# Side-chain changes in a nanobody against an Hsp20/alpha crystallin family protein

The target is an Hsp20/alpha crystallin family protein: MSEMANVEDKEEIKEIEEKSVKRVLIPEICMYDNKESTGYIMEVILPGVEKEDVKVKMNKDNLVIYGESDNIKYGGVFQLCCPVDHENAKSTYNNGLLKIEVPYIDELKDIIEVKIE

The starting nanobody, numbered sequentially rather than by an antibody scheme: EVQLVESGGGVVQPGGSLRLSCAASGFTLSRHPMYWYRQAAGIERELIASIITRSRLDYADSVKGRFTISRDNSENTMYLQMNSLRAEDTGLYYCVKVNRMRFGSNNPDVVDHWGQGTLVTVSS

Folding the sequences together gives this model.
């Protein structure tokens, strides 16, 4: 534990801390198929970030991650390998691990036979 | 039982062209990053081309402008078009399925499966 600075050093330390720019890092992401091969599981490593300070955004093609701790900002935009059903994505956060499950798009879901007259 | 079967290798003269194929089974090829590696005798395997996403393709400097990676999703097949072949392109060519992508660091991607390879010989 560091010793408290005297009055002069304390004020100077505060100024340095207030002027400091947090380190900006791109989080580590691992992406793989779920067991059923119906979607992706994505695991995002955000050490030291509290759940309330994590933001996750997706569209069909991209994942956007933001997280912030006392000393570090995490951020990144990650392009997915194939389109996903982002409206049905689910996520959980536990001890610095963000886990996202998202189904693939079923491009043939609404296919119908066209009759020939 | 993921399988990757390379084909299309052969003997070709310098300046010639070859098209390699990688037929995939046991998974949907378009849902994973896919790589081409090559290995010359006595040398470590070299990553030469990759499809990372639908719109992101990467090439090693040694092949850039001469090789083109592509895929046909309806055939579940990846291709490597090799033009302007040189003697130094001789080697065993492998297709690779990547299961775990790692972003935002110097950490390498985790390779899931390798094909058996197809031999390319460039000789005069």

All structures and outcomes here come from prediction, not measurement.

## N99D + R100N

Against the starting nanobody, the N99D + R100N candidate is predicted to bind tighter. In CDR3, Asp99 only grazes target Met31, Tyr32 and Asp33, as asparagine does, while Asn100 loosens arginine's contact with Tyr32. Nearby, binder Phe103 gains packing against target Met31 and Leu80, which may explain the benefit. This candidate becomes the incumbent.

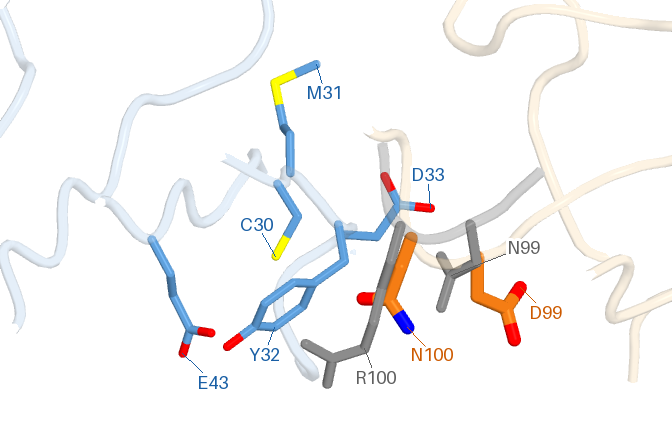
N99D + R100N near target Met31, Tyr32 and Asp33, with old side chains gray, new ones orange and target residues blue. Each close-up shows one of several predicted models, with close polar atoms joined by dashes; the description keeps to bonds found in a majority of the models.

## N100R

Modelled with the target, the N100R candidate appears to be a stronger binder. The restored arginine lies against target Tyr32 and forms a salt bridge with target Glu43. This new incumbent differs from the start only by N99D, so the earlier gain evidently belongs to the aspartate.

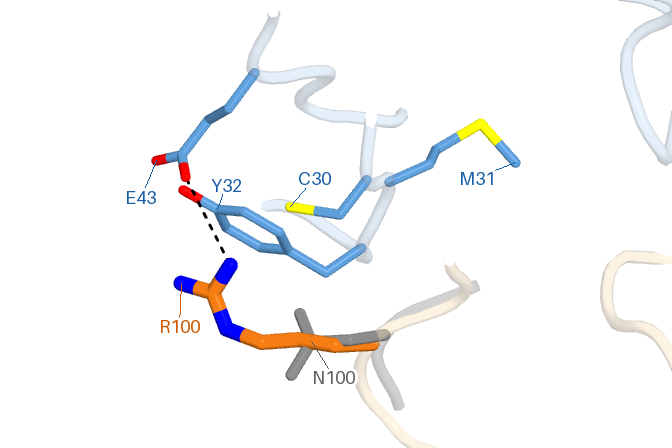
N100R beside target Tyr32 and Glu43.

## M101Y

Incorporating M101Y is expected to boost affinity greatly. This CDR3 position keeps its backbone hydrogen bond to the backbone of Met31, in a target strand, but loses methionine's packing there. Binder Thr53 also loses contact with target Cys81. The contacts do not explain the gain, and Tyr101 is carried forward.

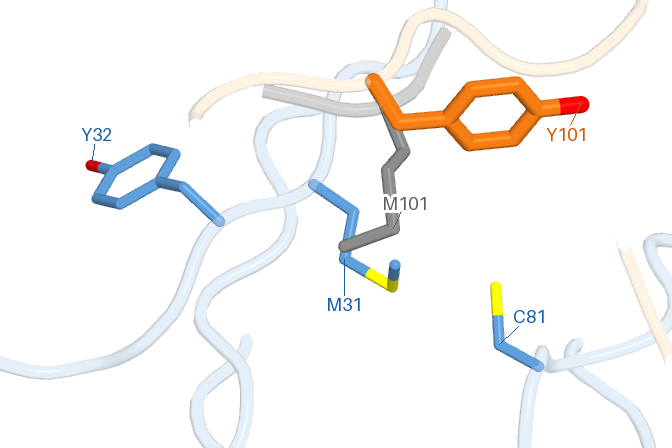
M101Y with target Met31, Tyr32 and Cys81.

## D58E + D112L

Compared with the incumbent, D58E + D112L is predicted to bind far more weakly. Neither position, in CDR2 and CDR3 respectively, touches the target steadily before or after. Other contacts rearrange, with binder Arg31 leaving target Cys82 and binder Thr53 losing its hydrogen bond to target Gln79. An indirect effect on loop shape is plausible, from either change or both.

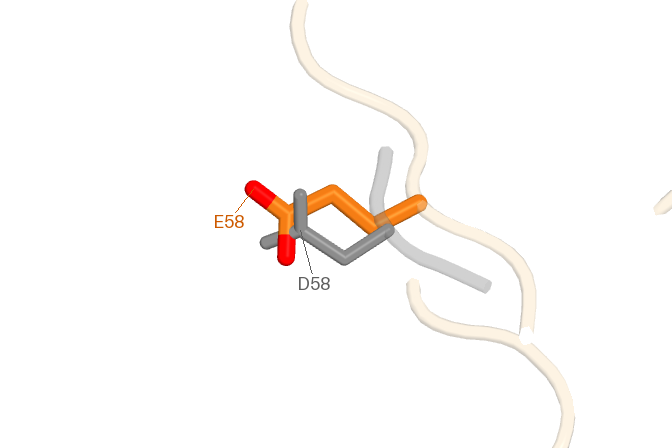
D58E, with no target residue close enough to draw.

## R31M + D99W

The modelled R31M + D99W candidate seems a much weaker binder. In CDR1, methionine keeps arginine's contacts with target Tyr40, Cys82 and Tyr104. Trp99 reaches target Ile29, Met31, Met42, Phe78 and Leu80, and the nanobody docks differently. Binder Phe103 occupies much of that patch in the incumbent, so tryptophan may be competing for a surface already well served.

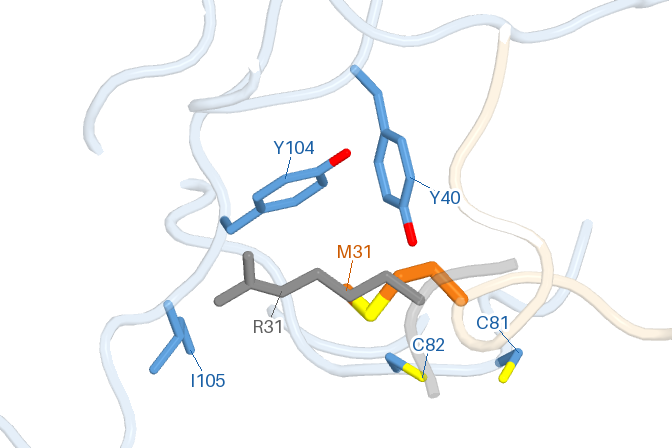
R31M among target Tyr40, Cys82 and Tyr104.

## D109N

Introducing D109N is expected to reduce affinity sharply. Neither aspartate nor asparagine at this CDR3 position makes lasting contact with the target, so the interface offers no explanation. The charge may help hold the loop in shape.

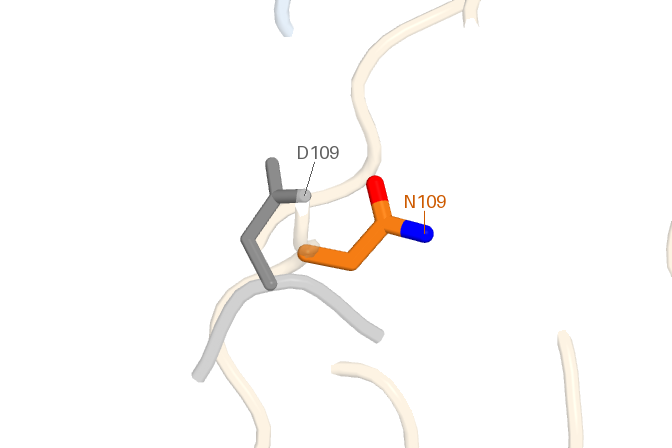
D109N, with no target residue within drawing range.

## R100E

Relative to the incumbent, R100E is predicted to bind more weakly. Glutamate still rests against target Cys30 and Tyr32, but the salt bridge to target Glu43 disappears. Placing a negative charge near that carboxylate probably adds to the cost.

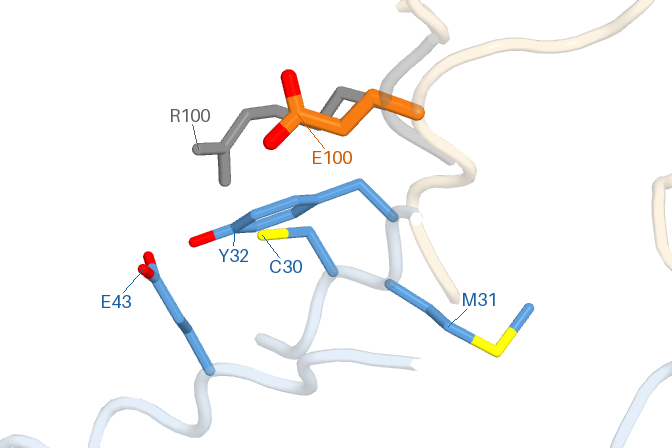
R100E near target Cys30, Tyr32 and Glu43.

## R54K + N106R

In the modelled complex, R54K + N106R seems about as good a binder as the incumbent. Lys54 in CDR2 gives up arginine's contact with target Pro83, while CDR3 position 106 has no steady partner either way. The Pro83 contact therefore looks dispensable. Neither change is kept.

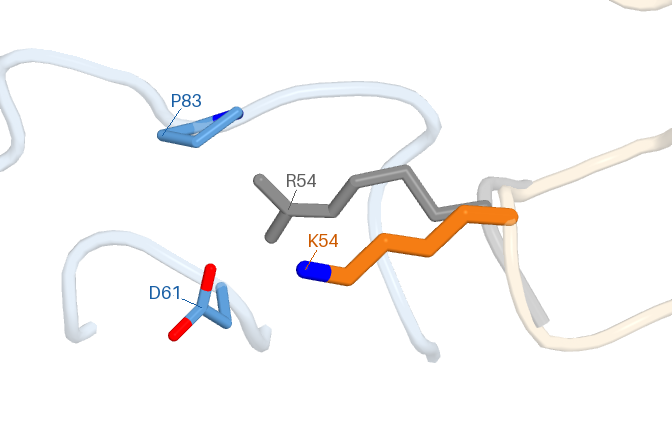
R54K with target Asp61 and Pro83.

## F103D

Incorporating F103D is expected to cut affinity severely. Binder Phe103 nestles against target Ile29, Met31, Phe78 and Leu80, and shares a backbone hydrogen bond with Ile29. Aspartate loses this grip and merely brushes target Ile26, Val77 and Phe78. The nanobody shifts, separating its Arg100 from target Tyr32 and Glu43. A small, charged side chain appears ill suited to this hydrophobic patch.

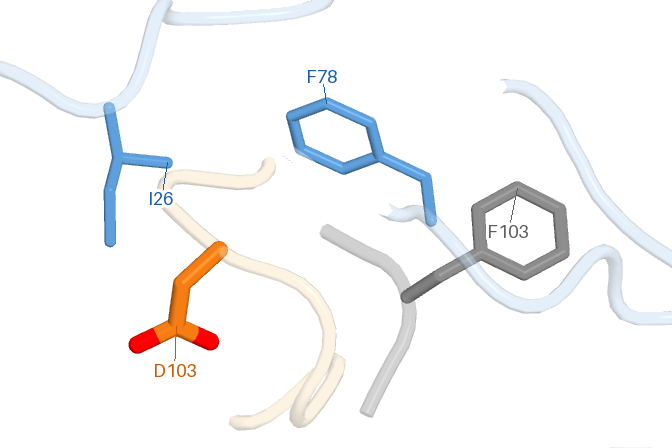
F103D near target Ile26 and Phe78, with the old binder laid onto the new pose.

## R102F + F103V

Against the incumbent, R102F + F103V is computed to bind more weakly. Phe102 retains the contact with target Cys30 and adds target Glu28. Val103 keeps the backbone bond and touches target Ile29 and Phe78, but no longer reaches Met31 or Leu80. Incomplete coverage of the patch is a likely cause, although the two changes are not separated.

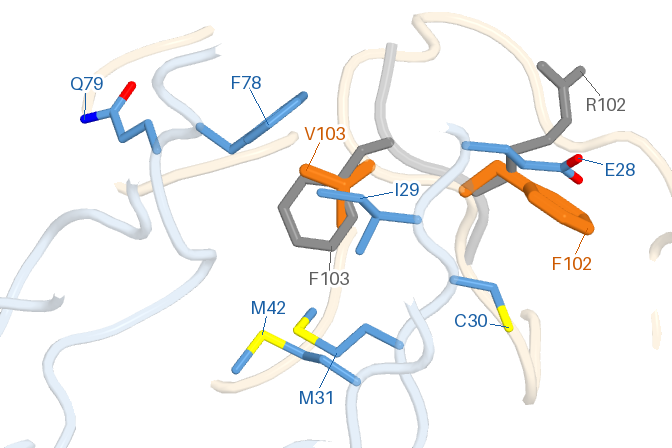
R102F + F103V with target Glu28, Ile29, Cys30, Met31 and Phe78.

## R31H + N106P

Modelled in complex, R31H + N106P seems little different as a binder. His31 reproduces arginine's backbone hydrogen bond to target Tyr40 and its packing with target Cys82 and Tyr104, suggesting that these contacts do not require arginine. Binder position 106 again has no steady partner. The incumbent stays.

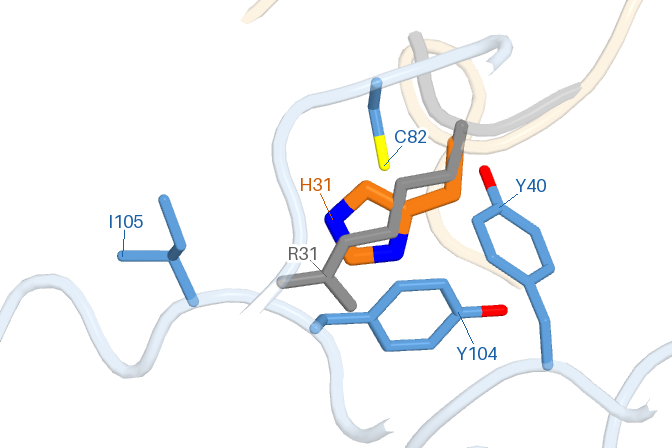
R31H among target Tyr40, Cys82 and Tyr104.

## R100P

Introducing R100P is expected to lower affinity greatly. Proline touches target Met31 in place of Cys30, Tyr32 and Glu43. The nanobody shifts, its Thr53 losing the bond to target Gln79 and its Phe103 leaving target Met31. Besides removing the charge, proline probably distorts the CDR3 backbone where it runs along the target strand.

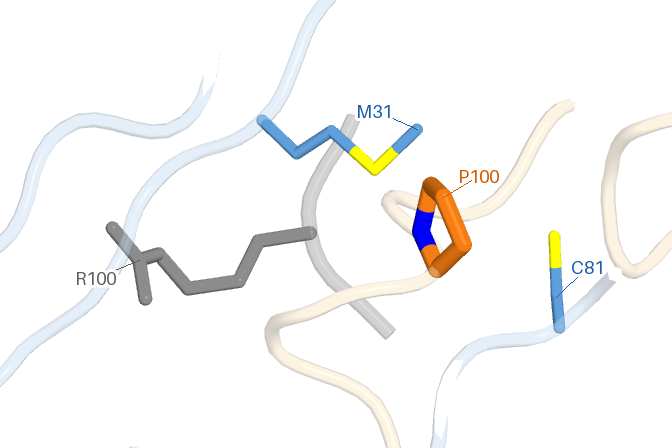
R100P with target Met31 and Cys81, the old binder superimposed on the new pose.

## H32K + T53L

Compared with the incumbent, H32K + T53L is predicted to bind much more weakly. Lys32 in CDR1 turns a hydrogen bond with target Asp33 into a salt bridge. Leu53 in CDR2, lacking threonine's hydroxyl, loses the hydrogen bond to target Gln79 and only skims that residue. Binder Arg31 also leaves target Cys82. Either change could be responsible, and the new salt bridge does not rescue the pair.

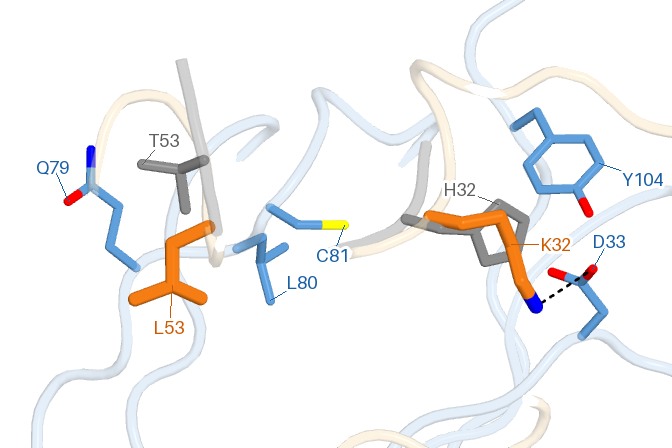
H32K + T53L near target Asp33, Gln79 and Cys81.

## F103H

The modelled F103H candidate appears to be a far weaker binder. Histidine preserves the backbone bond and the contacts with target Ile29 and Phe78, but loses Met31 and Leu80. An aromatic ring alone seems insufficient, presumably because this one is smaller and more polar.

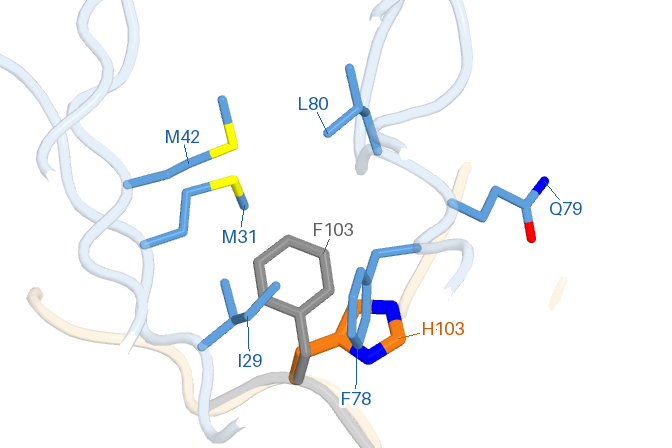
F103H beside target Ile29, Met31, Phe78 and Leu80.

## R100T

Incorporating R100T is expected to reduce affinity. Threonine maintains contact with target Cys30 and Tyr32 but cannot form the salt bridge to Glu43, and binder Thr53 loses its bond to target Gln79. As with asparagine, a short, neutral side chain seems a poorer match here.

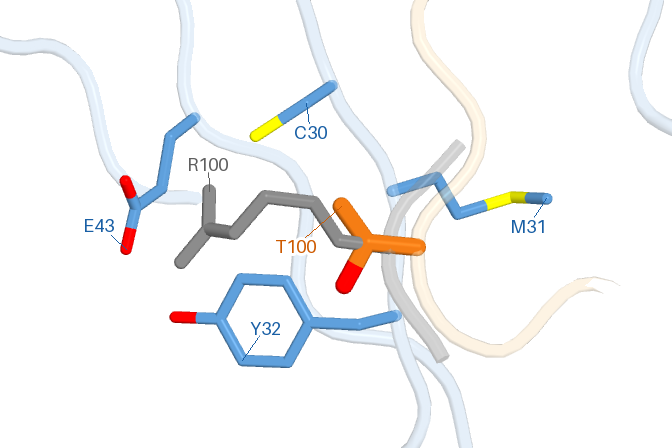
R100T near target Cys30, Tyr32 and Glu43.

## R31M + R102L

Relative to the incumbent, R31M + R102L is predicted to bind far more weakly. The methionine extends its position's contacts to target Ile105 and Asp106, while Leu102 trades target Cys30 for Glu28. Binder Arg54 gains a salt bridge to target Glu107, but binder Thr53 loses its bond to target Gln79. Removing two arginines near acidic target residues may outweigh the added contacts, though neither change is tested alone.

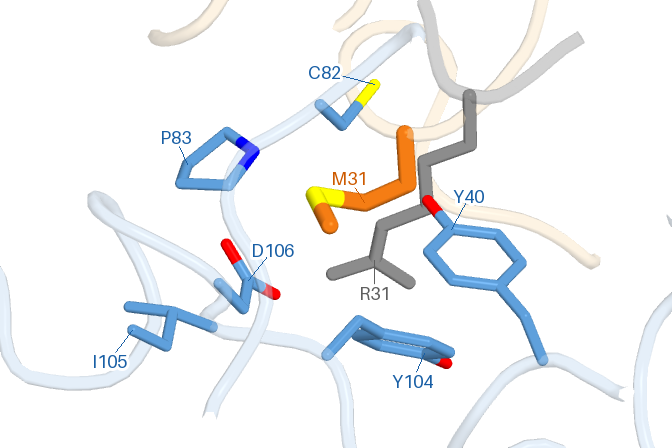
R31M with target Tyr40, Cys82, Tyr104, Ile105 and Asp106.

## R100K

Modelled with the target, R100K seems about equal to the incumbent and is not adopted. Lysine lies against target Cys30 and Tyr32 without the salt bridge to Glu43. Since asparagine, glutamate, threonine and proline all fare worse than arginine, a long, positive side chain appears to matter more than that particular bridge.

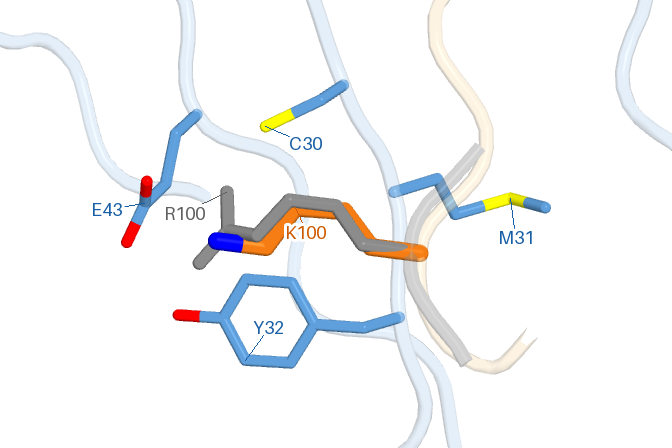
R100K beside target Cys30, Tyr32 and Glu43.

## What the target favors

The best design carries N99D + M101Y and is predicted to bind far more tightly than the start, with a confidently modelled interface: EVQLVESGGGVVQPGGSLRLSCAASGFTLSRHPMYWYRQAAGIERELIASIITRSRLDYADSVKGRFTISRDNSENTMYLQMNSLRAEDTGLYYCVKVDRYRFGSNNPDVVDHWGQGTLVTVSS

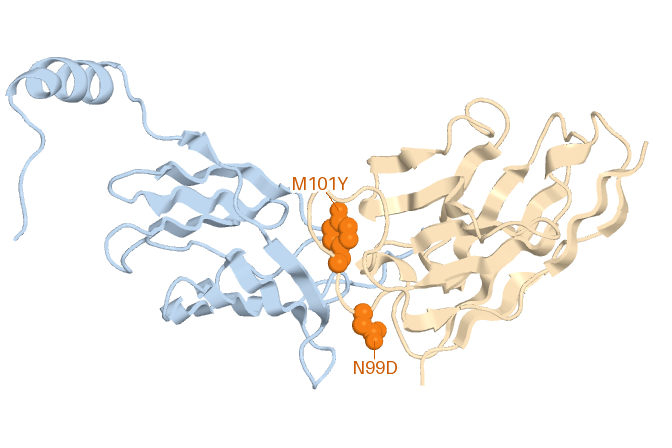
The final complex, with the target pale blue, the binder pale orange and the N99D + M101Y side chains as orange spheres.

The predictions favor a CDR3 whose positions 101 and 103 pair with the target backbone at Met31 and Ile29. Position 103 does best with a large, nonpolar ring covering target Ile29, Met31, Phe78 and Leu80, and position 100 with arginine or lysine near target Tyr32 and Glu43. Tyrosine at 101 and aspartate at 99 are preferred for reasons the contacts leave open.

The other loops add support, with binder Thr53 hydrogen bonding to target Gln79, binder His32 to target Asp33, and arginine or histidine at binder position 31 resting against target Cys82 and Tyr104. Binder positions 54 and 106 appear tolerant of the changes tried.

The predictions disfavor small or polar residues at binder position 103, and acidic, short neutral or proline residues at 100. Pairs containing R31M also fare poorly despite added contacts. Residues without a target partner deserve care as well: Asp109 is best retained, as are Asp58 and Asp112 taken together.